The target is TDE_1548, a nucleoid-associated protein from Treponema. Its site combines β-strands with neighboring helices, and mixes small hydrophobic patches with many charged side chains, mostly acidic.

Target sequence: MKNAKEIQAKIANIKSDLDQEVVEGVSGGGLVKIRLKGSFEVESIFLDPIAVDNRDVPMLQDLVRAAHNDAVAKLKELLQNKLGPLASLAGGLPF

The binder is a nanobody, with this starting sequence: QVQLQESGGGLVQAGGSLRLSCTTSGFTSGITAISWFRQAPGEEREFVGAILLSSGFIDYADSVKGRFTISRDNAKNTFYLQMNSLKTEDTAVYYCAARVNIPSISRSPRGYDYWGQGTQVTVSS

Here is the predicted structure of the unmutated complex.
């Protein structure tokens, strides 16, 4: 079946294309923004100075975690869209 | 069907400014991102910047960050590339491109479904 070779080529193209994708996770209405590449690598972190308060470090930690998790959710959705039928064949994504 | 038309190109001296426009028409409700690419003679298309329409998230290539600004008009059918502090290496044909259905930006030309015909920007020393 020639589809195995075509499937491998599609996966390689998807991996290459994902390296060029960028998503942005946001928390606190924009107080924290984290940009992730399609490789899940953090490309940049934005912290609004208003969110940086040394008297409430736990709040900043919560905002950073929330922004990161928001970016990850967006990457998972992007990957699902790009893998579509392949994801169904594999029984879903590993993450 | 999405149609894109660039305008605003021309000849400018180094250090100068130009503002490019990208007007979208046709079935525009499916557009999720608008990007700018440029192509110098003998080179591949190079990412300049993009805007995600749902959030206003904007990403720029490092080579233009701080000098170029992407914006959008109130009608949301026209996108601008404000180019300041132009250098001779900015000389290229500038294209705008539209992505449909996928709500993210891509730095690759393969991430975009519709393309304008391009507008020439020439920066002289």
């Amino acid at each position: 079946m020639k589809n195995a070779k075509e499937i491998q080529a599609k996966i390689a193209n998807i991996k290459s294309d994902l390296d060029q994708e960028v998503v942005e996770g946001v928390s606190g209405g924009g107080l924290v923004k984290i940009r992730l590449k399609g490789s899940f690598e953090v490309e940049s972190i934005f912290l609004d100075p208003i969110a940086v308060d040394n008297r409430d470090v736990p709040m900043l930690q919560d905002l950073v975690r929330a922004a990161h998790n928001d970016a990850v959710a967006k990457l998972k959705e992007l990957l699902q869209n790009k893998l579509g039928p392949l994801a169904s064949l594999a029984g879903g994504l590993p993450f | 069907q999405v149609q894109l038309q660039e305008s605003g190109g021309g000849l400018v001296q180094a250090g100068g400014s130009l503002r490019l426009s990208c007007t979208t028409s046709g079935f525009t409700s499916g557009i999720t991102a608008i990007s700018w690419f440029r192509q110098a003679p003998g080179e591949e298309r190079e990412f300049v910047g993009a805007i995600l329409l749902s959030s206003g998230f904007i990403d720029y290539a490092d080579s233009v960050k701080g000098r170029f600004t992407i914006s959008r008009d109130n009608a949301k059918n026209t996108f601008y590339l404000q180019m300041n502090s132009l250098k001779t290496e900015d000389t290229a044909v500038y294209y705008c491109a539209a992505r449909v259905n996928i709500p993210s930006i891509s730095r690759s030309p393969r991430g975009y479904d519709y393309w304008g015909q391009g507008t020439q920007v020439t920066v002289s020393s």

All structures and binding outcomes here are computational predictions, not laboratory measurements. Residues are numbered sequentially along each chain, not by an antibody scheme.

Two binder loops make the starting contacts. CDR2 lies against the strands, where its Asp59 forms a salt bridge with target Arg35, while CDR3 makes backbone hydrogen bonds to target Gln20 and Val22. Every mutation is in the binder, and each variant is built from and compared with the parent, the best design so far.

The first variant is Phe57Met + Ser106Glu. Phe57 in CDR2 rests on target Val22, Val23, Glu24 and Arg35, while Ser106 in CDR3 grazes target Gln20 and Glu21. The variant shows greatly reduced predicted binding and has no reliable placement on the target. Repulsion between the new glutamate and target Glu21 is one possible cause.

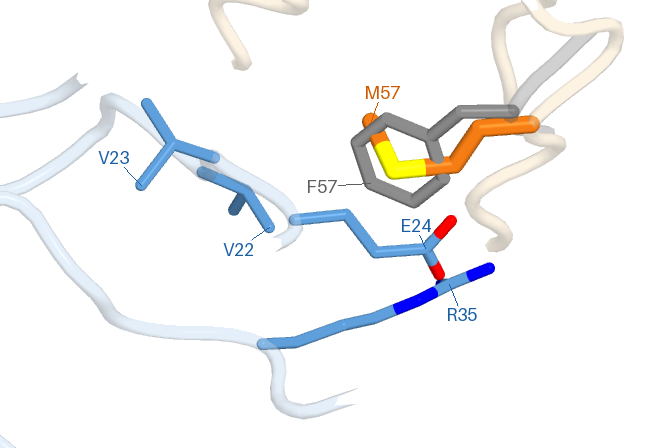
Phe57Met is shown with the old side chain gray, the new one orange, and target Val22, Val23, Glu24 and Arg35 blue. Only one of the repeated predictions is pictured each time, with dashes for its possible hydrogen bonds; the discussion ignores those that don't recur across predictions.

Ile58Tyr + Ser106Gln changes the same serine, along with a CDR2 residue whose backbone hydrogen-bonds to target Arg35. With these in place, the target is predicted to be engaged about as well as by the parent, which is retained. Tyr58 keeps the backbone bond, and Gln106 hydrogen-bonds to target Glu21 and the Asp17 backbone. Binder Ile105 loses its packing against target Val22, perhaps offsetting those gains.

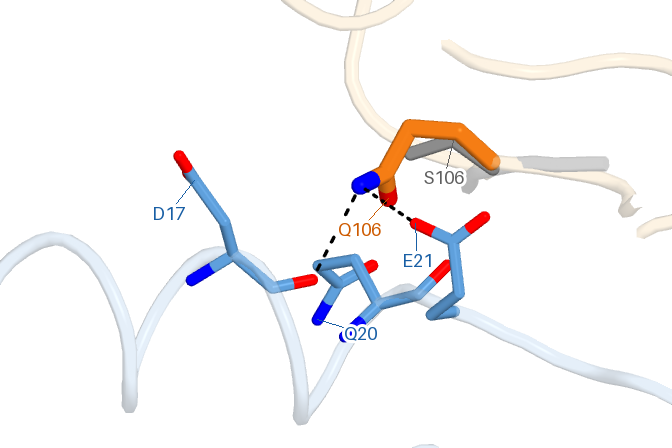
Ser106Gln is shown with target Asp17, Gln20 and Glu21.

Phe57Asn + Arg107Tyr alters both loops. Phe57 covers the strands, while Arg107 bonds backbone to backbone with target Gln20, touches Val22 and forms a salt bridge with Glu43. The predicted binding verdict is much worse. No convincing complex emerges, plausibly because a hydrophobic cover and a charge pair disappear together.

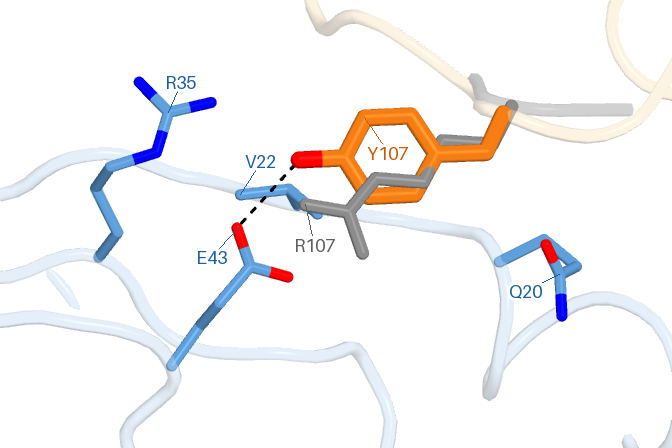
Arg107Tyr is shown with target Gln20, Val22, Arg35 and Glu43.

Phe57Met + Arg99Tyr + Arg107Gly changes those two positions and CDR3's Arg99, which pairs with target Glu21 but lies near the like-charged Lys82. This variant shows sharply reduced predicted binding. Its position is uncertain, though removing two salt-bridging arginines may be costly against an acidic site.

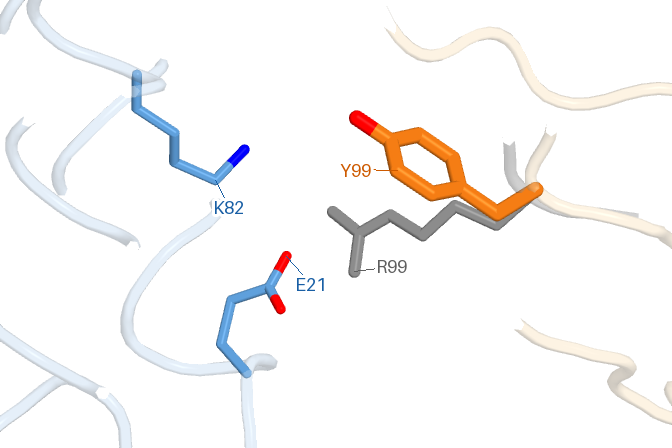
Arg99Tyr, laid onto the parent's pose, is shown with target Glu21 and Lys82.

Phe57Met + Ile58Glu replaces the ring on the strands and its neighbor, backbone-bonded to target Arg35. With this pair in place, predicted engagement is better, and the variant becomes the parent. Met57 lies against target Val22, Glu24 and Arg35, and Glu58 keeps the backbone bond, although Ile105 loses its packing against target Val22. Flexible methionine may fit the surface well, or added negative charge may suit target Arg35; the two effects cannot be separated.

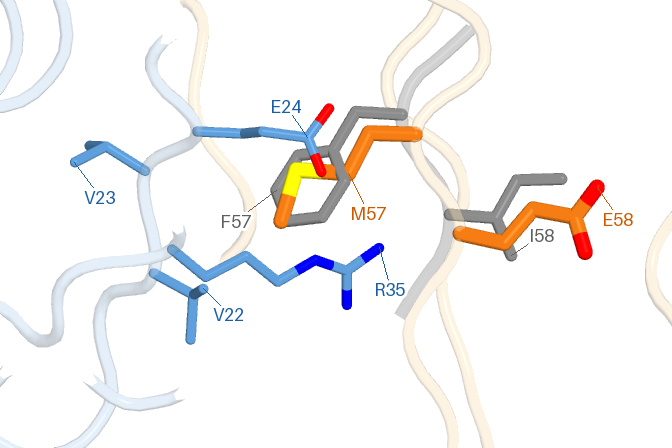
Phe57Met + Ile58Glu is shown with target Val22, Val23, Glu24 and Arg35.

Ala33Val + Pro103Leu changes residues in CDR1 and CDR3, neither in steady contact with the target. The computed verdict is improved binding, and both mutations are carried forward. Neither new side chain makes steady contact, but binder Ser104 gains a hydrogen bond to the target's Val22 backbone and packing against Leu78. The effect appears indirect, perhaps a resettling of CDR3.

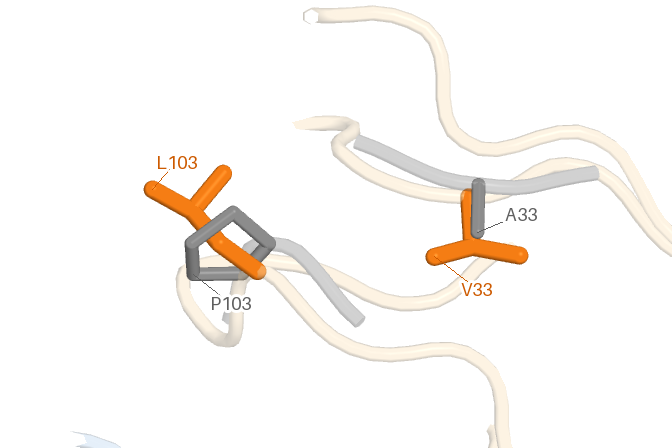
Pro103Leu + Ala33Val is shown, with no target residue near enough to draw.

Arg99Trp + Ser104Ala replaces two partners of target Glu21, the serine also contacting target Val22 and Leu78. The variant shows reduced predicted binding. Trp99 lies against target Glu21 and Leu78, and Ala104 touches that leucine too. In this loop, the new packing apparently fails to repay the lost salt bridge and hydrogen bonds.

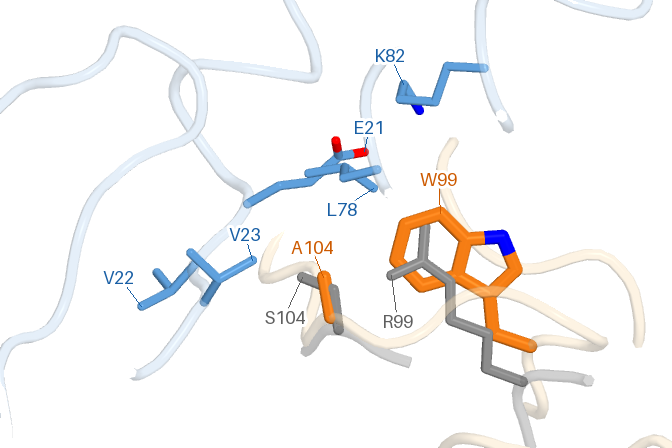
Ser104Ala + Arg99Trp is shown with target Glu21, Val22, Val23, Leu78 and Lys82.

Arg99Trp + Ile102Gly + Ser104Ala repeats that pair and also removes a CDR3 side chain that only brushes target Leu78. With all three in place, the target is predicted to be engaged better than by the parent, which this variant replaces. Gly102 makes no steady contact, but Leu103 now reaches target Glu77 and Leu78. Only Ile102Gly distinguishes this variant from the preceding one, so it earns the credit in this background. Glycine probably gives the loop the room or flexibility to settle against the helix.

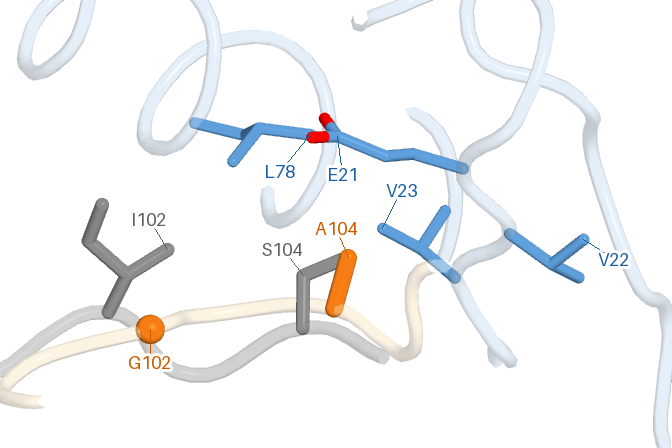
Ser104Ala + Ile102Gly is shown with target Glu21, Val22, Val23 and Leu78.

Ile105Glu + Arg107Leu + Ser108Arg alters three CDR3 contacts: Ile105 shares a backbone hydrogen bond with target Val22, Arg107 holds target Gln20 and Glu43, and Ser108 touches that same glutamine. Predicted binding worsens greatly, leaving no dependable pose. Leucine cannot keep the salt bridge, and another glutamate may be unwelcome on this acidic surface.

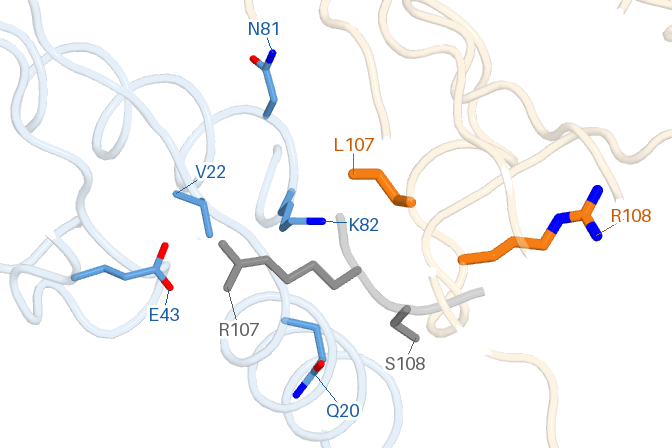
Arg107Leu + Ser108Arg, laid onto the parent's pose, is shown with target Gln20, Val22, Glu43, Asn81 and Lys82.

Glu58Thr + Ala104Thr changes the backbone partner of target Arg35 and the small residue against target Leu78. The variant shows reduced predicted binding. Thr58 keeps its bond, and Thr104 adds packing and a hydrogen bond to the target's Val22 backbone. However, Met57 loses target Val23 and Trp99 loses target Glu21, suggesting that the new contacts displace existing ones.

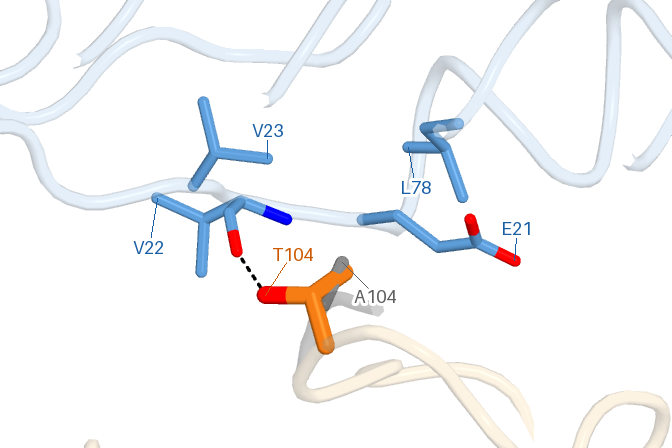
Ala104Thr is shown with target Glu21, Val22, Val23 and Leu78.

Next comes Leu103Phe + Arg110Gly. Leu103 sits against target Glu77, Leu78 and Asn81, while Arg110 in CDR3 touches target Asn13 and pairs with Asp17. With these mutations, modelled engagement is worse than the parent's. Phe103 trades target Asn81 for Lys74, and Gly110 has no steady contact. The missing salt bridge is a likely contributor.

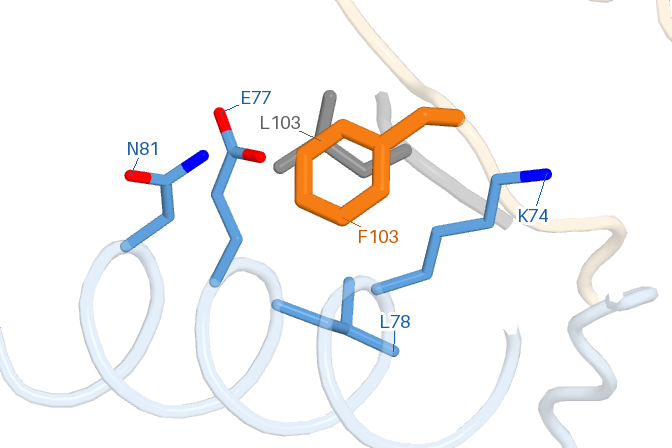
Leu103Phe is shown with target Lys74, Glu77, Leu78 and Asn81.

Ala104Leu + Arg110Asn enlarges the residue against target Leu78 and replaces the partner of target Asp17. The predicted binding verdict is much worse, and the binder cannot be placed with confidence. Crowding at position 104 may compound the loss of the charge pair.

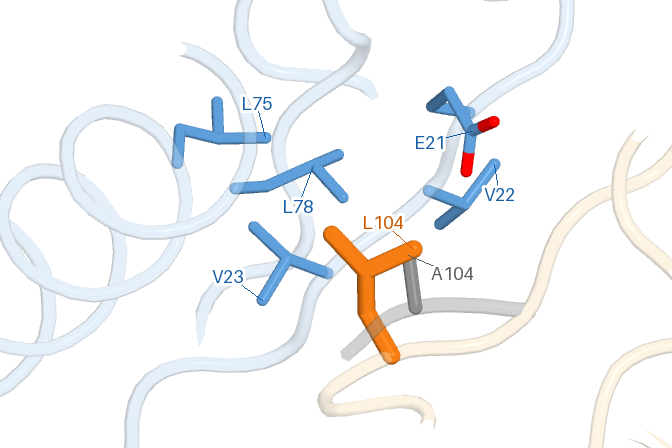
Ala104Leu is shown with target Glu21, Val22, Val23, Leu75 and Leu78.

Met57Glu + Leu103Arg puts charges where methionine covers the target's strands and leucine meets its helix. The variant shows greatly reduced predicted binding. The binder shifts, leaving Glu57 near target Glu24 and paired with Lys74, while Arg103 touches only target Glu77. The backbone bonds to target Arg35 and Val22 vanish, suggesting that nonpolar packing helps keep the loops aligned.

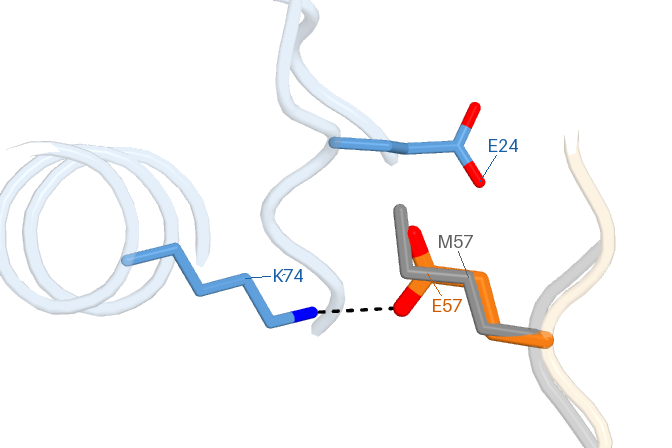
Met57Glu is shown with target Glu24 and Lys74, with the parent laid onto the new pose.

Ile105Phe + Ser106Arg + Arg110Tyr changes residues that contact target Val22, Glu21 and Asp17, respectively. With these in place, the target is predicted to be engaged less well. Phe105 adds packing against target Val22 and Arg35, and Arg106 pairs with target Glu21, though close to Lys82. These gains seem outweighed as Tyr110 makes no steady contact and Met57 gives up most of its former partners.

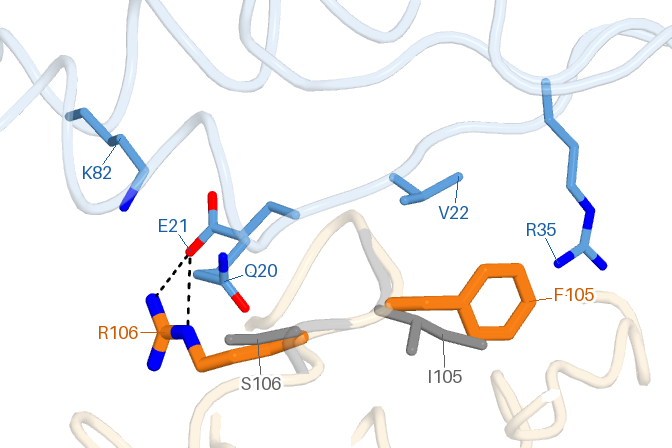
Ile105Phe + Ser106Arg is shown with target Gln20, Glu21, Val22, Arg35 and Lys82.

Met57Tyr + Glu58Thr + Ile105Leu replaces the methionine on the strands and the backbone partners of target Arg35 and Val22. Computed binding worsens. Leu105 keeps its bond, but Tyr57 touches only target Arg35, which loses both its hydrogen bond to binder position 58 and its salt bridge with binder Asp59. CDR2 seems to sit less favorably.

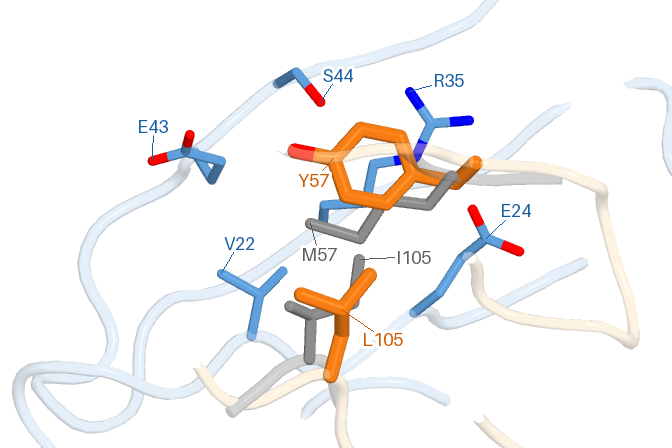
Met57Tyr + Ile105Leu is shown with target Val22, Glu24, Arg35 and Glu43, with the parent laid onto the new pose.

Leu103His + Ser106Gly + Arg110Leu alters contacts with the target's Leu78 helix, Glu21 and Asp17. The variant shows far weaker predicted binding and adopts no trustworthy pose. A more polar helix contact, a looser loop and a lost salt bridge could each contribute.

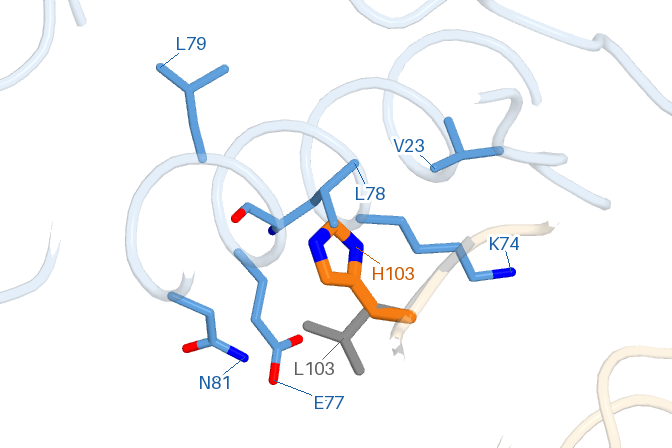
Leu103His, laid onto the parent's pose, is shown with target Lys74, Glu77, Leu78 and Asn81.

Glu58Gln + Ser108Phe changes the residue backbone-bonded to target Arg35 and the serine against target Gln20. With this pair in place, predicted engagement is worse than the parent's. Both interactions persist, so the contacts do not explain the decline.

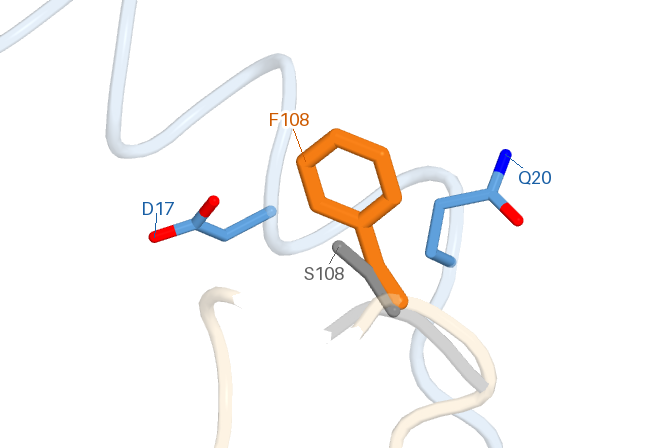
Ser108Phe is shown with target Asp17 and Gln20.

Leu103Ser + Ala104Gln + Arg110Tyr replaces two nonpolar neighbors of target Leu78 and the arginine paired with target Asp17. The computed binding verdict is much worse, with no well-defined complex. Polar side chains probably cover the target leucine poorly, and tyrosine supplies no positive charge.

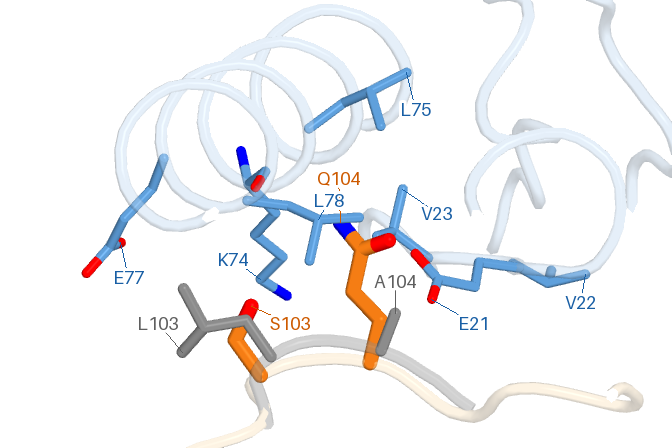
Leu103Ser + Ala104Gln, laid onto the parent's pose, is shown with target residues including Val22, Glu77 and Leu78.

Trp99Lys + Arg107Lys replaces the ring against target Glu21 and Leu78 and the arginine holding target Gln20 and Glu43. The variant shows greatly reduced predicted binding. Lys99 pairs with target Glu21 and Lys107 keeps both bonds, but the tryptophan's packing is gone, as is the salt bridge from binder Asp59 to target Arg35. Matching charges alone appears insufficient.

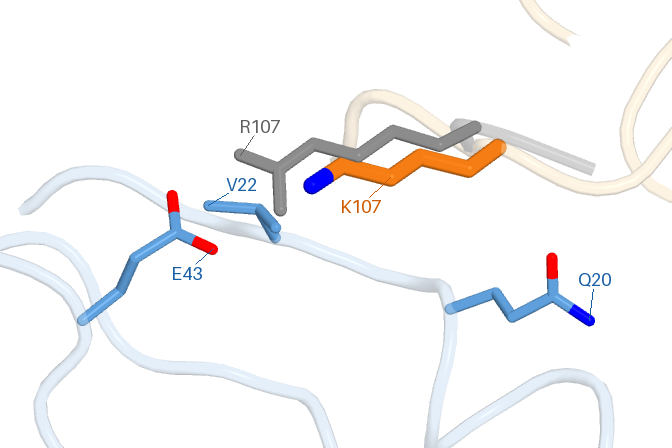
Arg107Lys is shown with target Gln20, Val22 and Glu43.

The best design overall carries Ala33Val + Phe57Met + Ile58Glu + Arg99Trp + Ile102Gly + Pro103Leu + Ser104Ala. It is predicted to bind far better than the starting nanobody, with a confidently modelled interface.

Final sequence: QVQLQESGGGLVQAGGSLRLSCTTSGFTSGITVISWFRQAPGEEREFVGAILLSSGMEDYADSVKGRFTISRDNAKNTFYLQMNSLKTEDTAVYYCAAWVNGLAISRSPRGYDYWGQGTQVTVSS

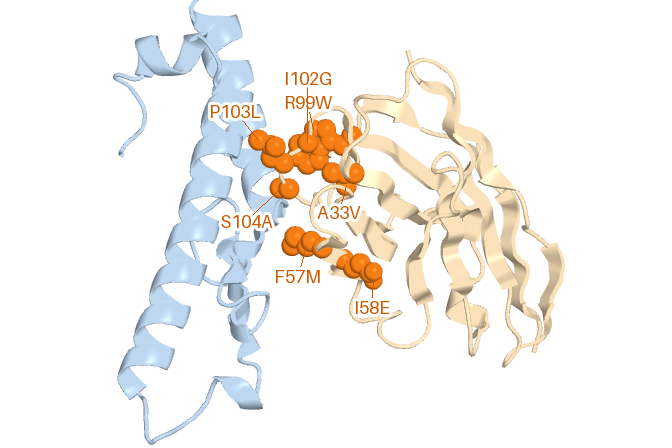
The final complex is shown with the target pale blue, the binder pale orange, and side chains that differ from the start as orange spheres.

Against this target, the predictions favor two areas of nonpolar packing flanked by salt bridges. On the strands, they favor flexible Met57 over target Val22 and Val23, with binder Glu58 and Asp59 holding target Arg35 through backbone and side chain, respectively. Around target Leu78, they favor aromatic Trp99, aliphatic Leu103 and small Ala104, provided that glycine occupies position 102. Binder positions 105 and 107 supply backbone bonds to target Val22 and Gln20, while Arg107 and Arg110 pair with target Glu43 and Asp17.

The predictions disfavor every variant that replaces either of those arginines, although other mutations always accompany the change. With the same caveat, they argue against polar or charged residues at binder positions 57 and 103, anything larger than alanine at 104 in the final loop, and added contacts that come at the expense of CDR2's hold on the strands.